# Design review: a minibinder against an Aeromicrobium scramblase

Target, a scramblase from Aeromicrobium (possibly a single domain): MPDQPDTTVDVQHVPAFLVRERPALRAERHEVLDPTGATLAFAERRRSWGPGATTMFHTDEARTRETFRSEVRGRPSLGARHVVVAADGRPLGSFRKQAARSLVRTTFVLEAEGLAGTAQERSGFLALERRLSSDTPTRRIAVDVIDDVTGQPLLSVARAPGERSTYAVDVPDPRVDVRLAAAFVVGLLGMIDH

Starting minibinder, 81 residues: MDRKVANAVAEVFEMFVEEGMSEEEALKSLLYDVELLAKYGRISDETFRRIEELLEEAARRNPGDPRKIAREFRRLVLSAD

Predicted starting complex, target first:
């Protein structure tokens, strides 16, 4: 039998991808795209769904083949945890909004096995860039998630250049699973003004 | 350092405080955002380190007075040529 790698560590790392908003009448929909524009996943959360909503990610547009999901667990008040799970129920990680850190700035926490990061909305960076930029910017950073131990970037999210409803996601740390990153970004877009 | 950069930093510092950040929170958040400017090539790493030095010095000189911190920072930039 060939030497089987640790099957409990199955990180699917994609260093860059896009999230496109696809609003629908009764649902929040998103597409997860690779950098060439090919669709990796179709996301849906129903607009009429109350607290504890689930965002389902499917490989097909007809939404018949689930690949992963994000489930809100715990009390809905004050920072319910969003748990990201594979189709077979295996946990991939979690994220939550952290309201207690600051009354002015929303803070988010992203966690997975062996990994924890903290993020803030980067309205100050955008304000600096507006005051300094004199031409077409290629990117604006809205949120940057920083490893709590190393201080290095885990992922970042910004509106894609020349696009209104598309967000560029960079994932420089290979420990971050694309399914966790995608679920985080989709959840984030629902939790902040953008 | 370019006066445009210094003015932008001072203005965003004042914005953070006006939004209700404590002085400590505003300094920390601003310096992180200025470091992102360096990361994206809008300023040099040397410029970021200089901003950090002068802004922290301005804060040391004027604890609890954000308007004076911003004014002192601008003054320190001009003095440094």
């Amino acid at each position: 039998m060939p030497d089987q790698p640790d099957t409990t560590v199955d990180v699917q790392h994609v260093p860059a991808f896009l999230v496109r908003e696809r609003p629908a009448l009764r649902a929040e929909r998103h597409e997860v795209l690779d950098p060439t524009g090919a669709t990796l996943a179709f996301a849906e959360r129903r607009r009429s769904w109350g607290p504890g909503a689930t965002t389902m990610f499917h490989t097909d547009e007809a939404r018949t083949r689930e690949t992963f999901r994000s489930e809100v667990r715990g009390r809905p008040s004050l920072g319910a945890r969003h748990v990201v799970v594979a189709a077979d129920g295996r946990p991939l990680g979690s994220f939550r909004k952290q309201a207690a850190r600051s009354l002015v700035r929303t803070t988010f926490v992203l966690e997975a096995e062996g990994l924890a990061g903290t993020a803030q909305e980067r309205s100050g960076f955008l304000a600096l860039e507006r005051r300094l930029s004199s031409d077409t910017p290629t990117r604006r950073i809205a949120v940057d998630v920083i490893d709590d131990v190393t201080g290095q970037p885990l992922l970042s999210v910004a509106r894609a250049p020349g696009e209104r409803s598309t967000y560029a996601v960079d994932v420089p740390d290979p420990r971050v699973d694309v399914r966790l990153a995608a679920a985080f970004v989709v959840g984030l877009l629902g939790m902040i003004d953008h | 350092m370019d006066r445009k950069v210094a003015n932008a930093v001072a203005e965003v510092f004042e914005m953070f405080v006006e939004e209700g950040m404590s002085e400590e929170e505003a300094l920390k958040s601003l310096l992180y955002d200025v470091e992102l400017l360096a990361k994206y090539g809008r300023i040099s790493d040397e410029t970021f380190r200089r901003i950090e030095e002068l802004l922290e010095e301005a804060a040391r000189r004027n604890p609890g007075d954000p308007r004076k911190i911003a004014r002192e920072f601008r003054r320190l930039v001009l003095s440094a040529d």

The site centred on a short target helix, where Phe125, Ala127, Leu128 and Leu132 formed a hydrophobic patch bordered by Arg122, Glu129 and Arg131. The binder's first helix lay along target Ala127, Arg131 and Leu132, while its second covered Phe125 and reached Asp144 on a nearby strand.

All structures and outcomes here are computed predictions, not laboratory measurements. Each round made one or two swaps in the incumbent, the best binder up to that point.

## Round 1: A8Y

A8Y was a predicted loss for binding. Binder Ala8, in the first helix, had rested against target Arg131 and Leu132, and the tyrosine variant could not be placed reliably. A space that suited a methyl group probably had no room for an aromatic ring. The starting design remained the incumbent.

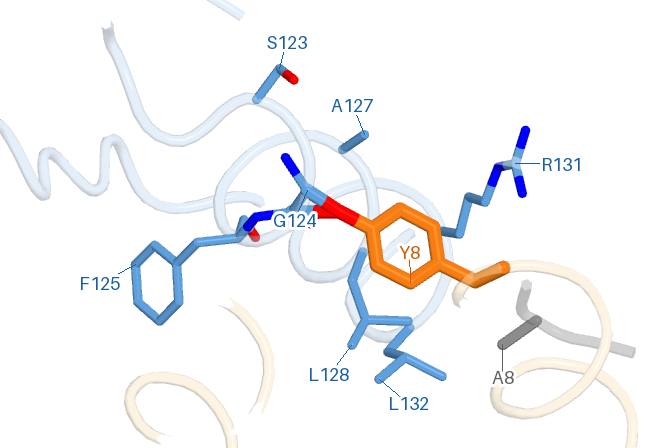
A8Y near target Leu128, Arg131 and Leu132, with the old side chain gray, the new one orange and target residues blue. In every panel, a dashed line is a polar contact in that particular model; the description keeps to bonds found in a majority of the models.

## Round 2: L37Q

Variant L37Q was predicted to be affinity-enhancing. Binder Leu37, in the second helix, had touched target Phe125, Leu128 and Leu132. Glutamine kept those contacts and added a hydrogen bond to the Phe125 backbone, suggesting that this hydrophobic patch also offered a polar partner that leucine could not use. Elsewhere, binder Val12 gained contact with target Gly124, and binder Tyr40 with target Pro161. L37Q was carried forward.

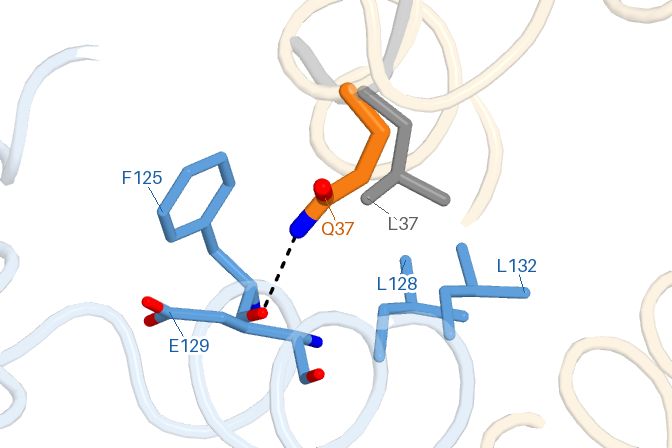
L37Q beside target Phe125, Leu128, Glu129 and Leu132, with the old binder laid onto the new pose.

## Round 3: A8K and D33R

With A8K and D33R, modelled affinity was far lower than the incumbent's, and no dependable complex emerged. Binder Asp33 had sat against target Gly124 and Phe125, hydrogen-bonding to the latter's backbone. Aspartate suits the exposed backbone amides at the start of a helix, whereas arginine would bring positive charge there, close to target Arg122. Binder Lys8 might likewise have crowded or repelled target Arg131. Either swap could have been responsible, and both were dropped.

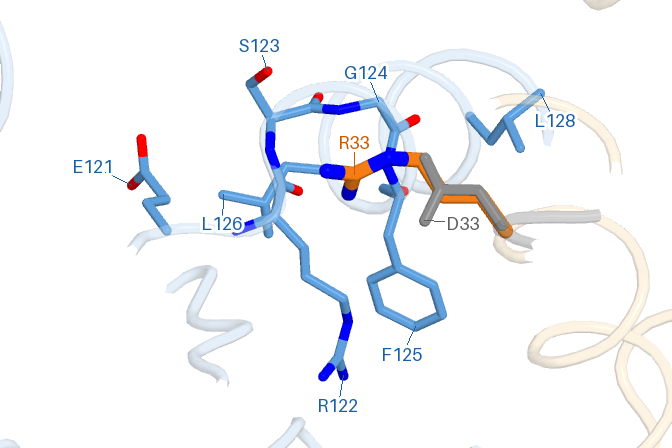
D33R near target Arg122, Gly124 and Phe125, with the variant laid onto the earlier design's pose.

## Round 4: K4G and K39L

K4G with K39L appeared to impair predicted binding severely. Binder Lys4 had leaned on target Leu132, and binder Lys39 had formed a salt bridge with target Asp170. The variant's position on the target was uncertain. Glycine removes a side chain and tends to loosen a helix, while leucine cannot pair with an acid, so both were plausible causes. Neither was kept.

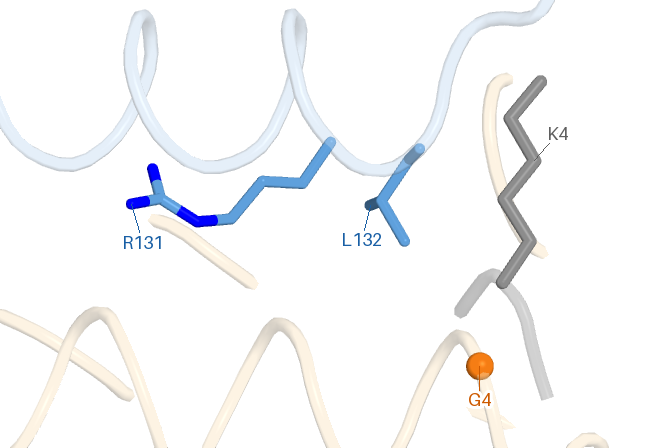
K4G beside target Arg131 and Leu132.

## Round 5: F16Y and Q37L

Together, F16Y and Q37L greatly weakened computed binding and left no convincing bound arrangement. Restoring binder Leu37 removed the amide that had bonded to the backbone of target Phe125, undoing the gain of round 2. Binder Phe16 had lain against target Gly124, where an added hydroxyl may have fitted poorly, but its share of the loss was not isolated. The incumbent stood.

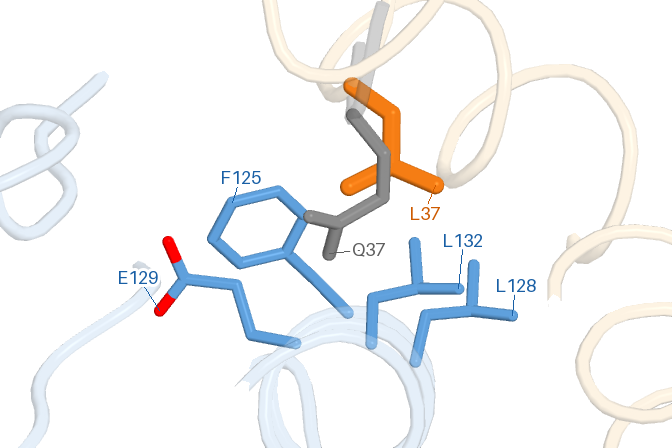
Q37L among target Phe125, Leu128, Glu129 and Leu132.

## Round 6: Q37E

In this binder, Q37E sharply reduced predicted binding, and the complex could not be modelled with confidence. Glutamate has nearly glutamine's shape, but its charged side chain cannot donate a hydrogen bond. It probably forfeited the bond to the target's Phe125 backbone and placed a charge against Leu128 and Leu132, near Glu129. That would also explain why uncharged leucine had been less costly here. Binder Gln37 stayed.

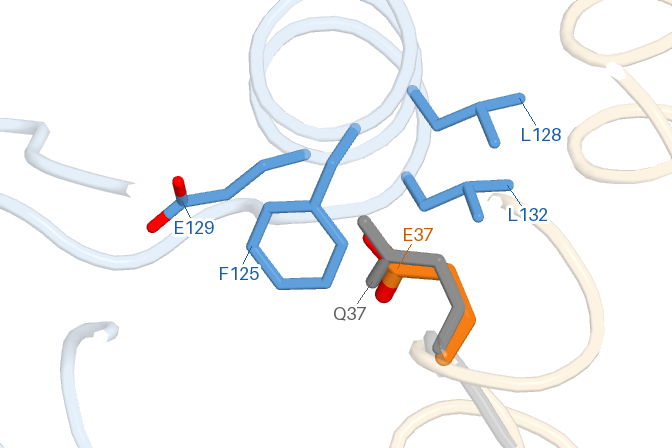
Q37E near target Phe125, Leu128, Glu129 and Leu132, with the variant overlaid on the earlier pose.

## Round 7: K39D

K39D was a large predicted loss for binding. Binder Lys39 had paired with target Asp170, and the variant had no trustworthy placement. The swap would set two acids face to face, so repulsion in place of a salt bridge was the likely cause. Lysine was retained.

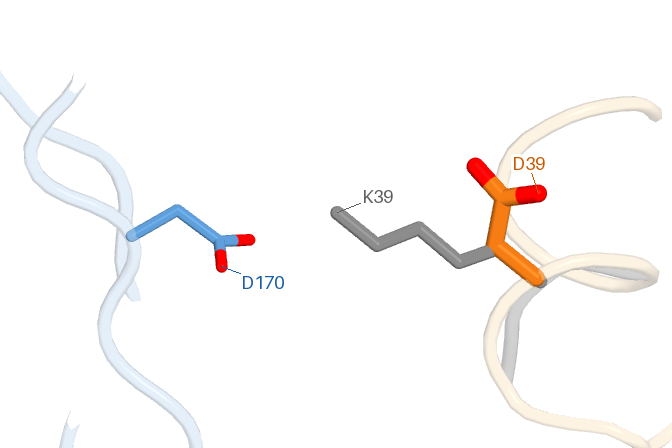
K39D opposite target Asp170, with the variant overlaid on the earlier pose.

## Round 8: Y32R

Variant Y32R was computed to be affinity-enhancing. Binder Tyr32, in the second helix, had only grazed target Arg122 and Asp144. Arginine lay against Arg122 and formed a salt bridge with Asp144, a pairing that apparently outweighed having two positive groups nearby.

The backbone of binder Ser29 also gained a hydrogen bond to target Arg122, and binder Lys39 settled against target Asp170. Binder Tyr40 lost contact with target Pro161 but bonded to the target's Ser156 backbone. Y32R joined L37Q in the incumbent.

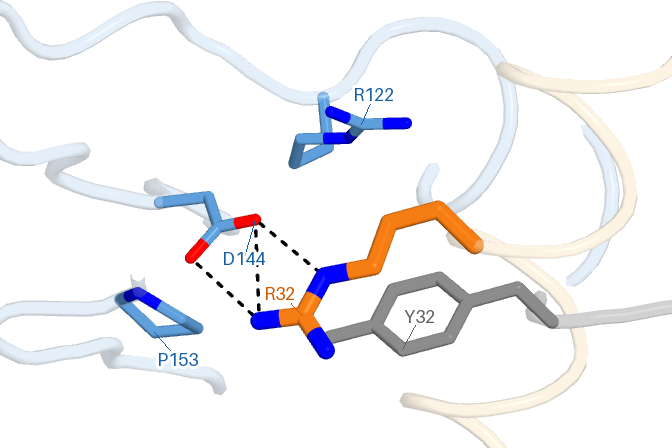
Y32R with target Arg122, Asp144 and Pro153.

## Round 9: L36R and R42V

The variant carrying L36R and R42V had far lower expected affinity than the incumbent, with no reliable binding geometry. Binder Leu36 had covered target Phe125. Binder Arg42, in the loop after the second helix, had touched target Phe125 and Pro161, paired with Glu129 and bonded to the Arg159 backbone. A charge at position 36 may have disturbed the hydrophobic contact, and valine could make neither polar link. The effects could not be separated, and both swaps were discarded.

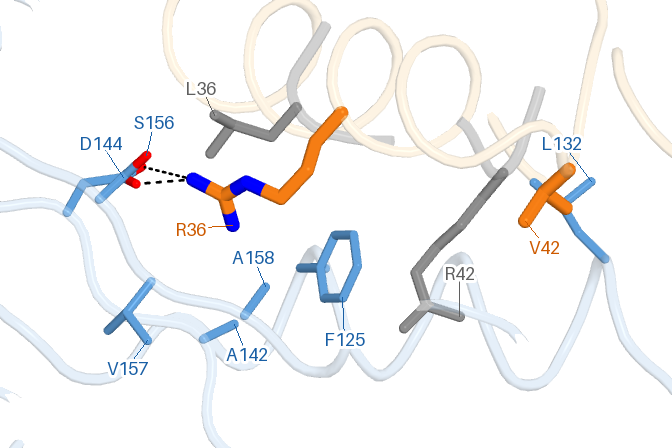
L36R and R42V with target residues including Phe125, Leu132, Asp144 and Ser156.

## Round 10: R42Y and N62Y

R42Y with N62Y appeared to improve modelled binding. Binder Tyr42 kept arginine's contacts with target Phe125, Glu129 and Pro161 and its bond to the Arg159 backbone. A hydrogen bond replaced the salt bridge to Glu129, and the binder no longer held that positive charge near target Arg159.

Binder position 62, in a loop, made no consistent target contact before or after. Relief of repulsion at position 42 was therefore a reasonable explanation, though neither swap was tested alone. Both were carried forward.

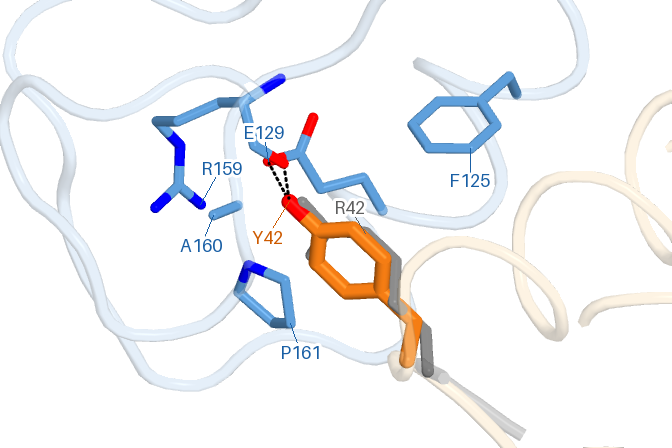
R42Y among target Phe125, Glu129, Arg159, Ala160 and Pro161.

## Round 11: V9E and R32E

V9E and R32E together weakened predicted binding drastically, leaving the binder's placement unresolved. Binder Arg32 had touched target Arg122 and Pro153 and paired with Asp144, which glutamate would tend to repel. Binder Val9 had only brushed target Leu128, but an acid beside that leucine could also have been costly. Neither swap was adopted.

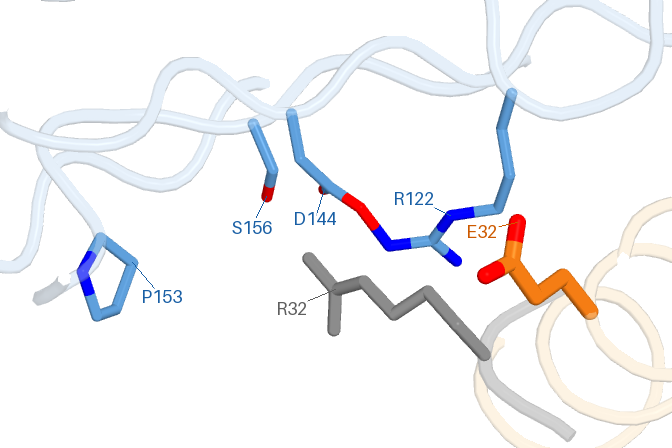
R32E near target Arg122, Asp144, Pro153 and Ser156.

## Round 12: V12N and Y40R

In this binder, V12N with Y40R greatly reduced computed binding and gave no credible complex. Binder Val12 had nestled among target Ala127, Leu128 and Arg131. Binder Tyr40 had spanned target Phe125 and the strand residues Ser156, Val157, Ala158, Ala168 and Asp170, bonding to the backbones of Ser156 and Val157. Asparagine was probably too polar for the first site and arginine a poor substitute for the ring in the second, although either alone might have explained the result. The incumbent was unchanged.

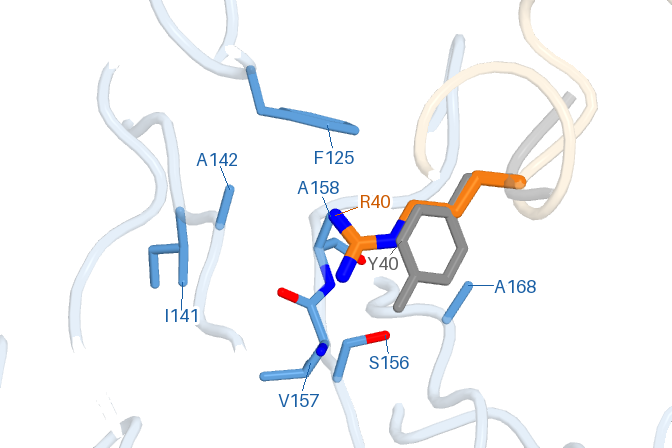
Y40R near target Phe125, Ser156, Val157, Ala158 and Ala168, with the variant overlaid on the earlier pose.

## Round 13: A8M and D33E

A8M with D33E was a heavy predicted loss for binding, and no clear docking arrangement was found. Both swaps lengthened a side chain. Methionine may have crowded target Arg131 and Leu132, as suspected for the other replacements of binder Ala8. Glutamate kept the charge of binder Asp33 but may have overshot the position from which it reached both target Arg122 and the Phe125 backbone. The cause remained ambiguous, and both were dropped.

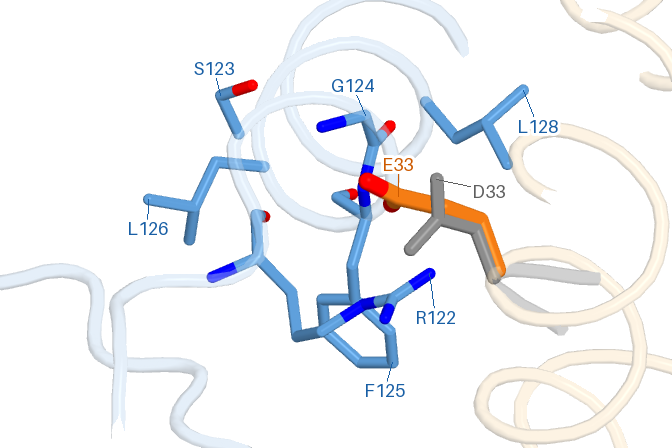
D33E near target Arg122, Gly124 and Phe125, with the variant overlaid on the earlier pose.

## Round 14: V9L

Variant V9L was predicted to be roughly affinity-preserving. Like valine, binder Leu9 made only glancing contact with target Leu128. Binder Val12 gained contact with target Gly124, while binder Tyr40 lost its bond to the target's Val157 backbone. A similar hydrophobic residue at this marginal contact seemed to matter little, and the incumbent kept Val9.

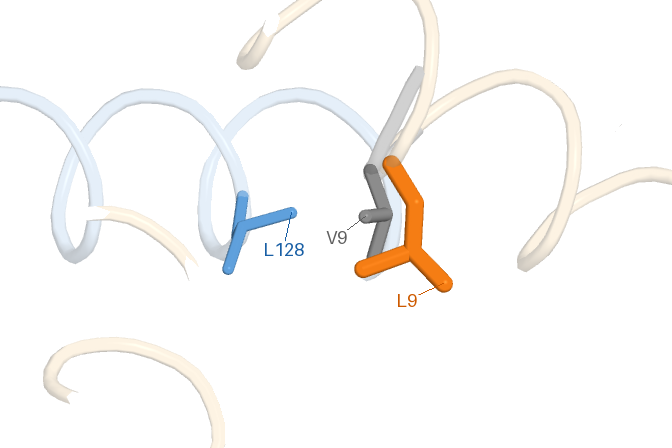
V9L beside target Leu128.

## Round 15: D33N

The D33N variant's predicted affinity was far lower than the incumbent's. Binder Asn33 still touched target Gly124 and Phe125 and kept the backbone hydrogen bond, but the salt bridge to target Arg122 disappeared. That arginine also lost its hydrogen bonds with binder Ser29 and its contact with binder Arg32. A regained contact between binder Gln37 and target Leu132 did not compensate. Because asparagine closely matches aspartate in size, the charge was probably what organized this network. Asp33 stayed.

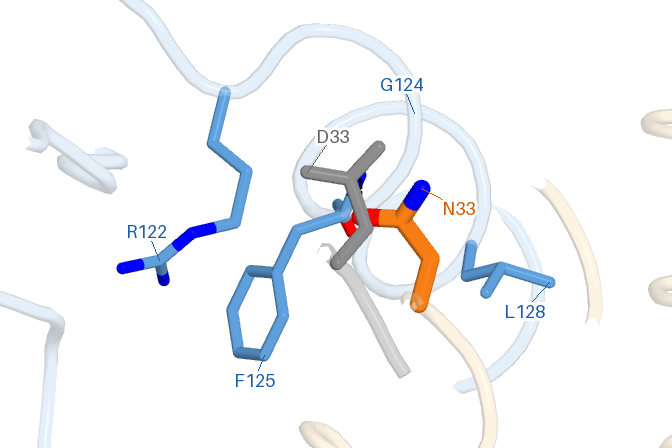
D33N with target Arg122, Gly124, Phe125 and Leu128.

## The resulting design

The best design was the incumbent from round 10, carrying Y32R, L37Q, R42Y and N62Y. Its predicted binding was far better than the starting design's, and its interface was modelled with confidence.

Final sequence: MDRKVANAVAEVFEMFVEEGMSEEEALKSLLRDVELQAKYGYISDETFRRIEELLEEAARRYPGDPRKIAREFRRLVLSAD

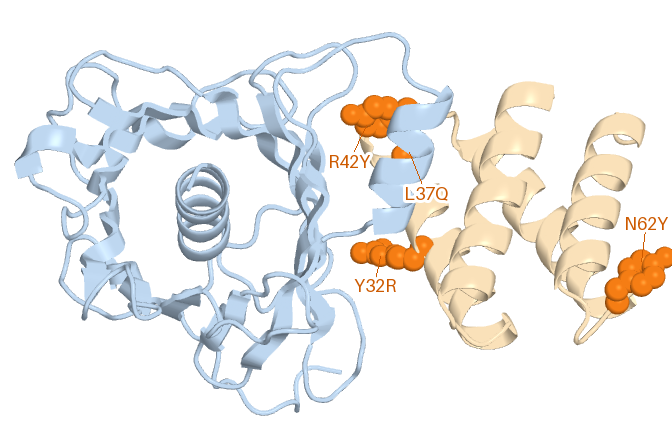
The final complex, with the target pale blue, the binder pale orange and the side chains that differ from the start as orange spheres.

## What this target wants from a binder

The predictions favored hydrophobic cover for the target helix, supplied by binder Ala8, Val12 and Leu36, with Lys4, Met15 and Phe16 around them. Position 8 seemed to need a small side chain, though only tyrosine was tested alone there. Evidence for positions 4, 12, 16, 36 and 40 came from paired swaps and was less certain.

Around that patch they favored matched charges: binder Arg32 opposite target Asp144, binder Asp33 opposite target Arg122, and binder Lys39 opposite target Asp170. They also favored neutral side chains that combined close packing with hydrogen bonds to the target's backbone, as binder Gln37 did at Phe125, Tyr40 at Ser156 and Val157, and Tyr42 at Arg159.

The clearest things to avoid, by these predictions, were bulk at binder position 8, an acid at 37 or 39, and loss of the negative charge at 33.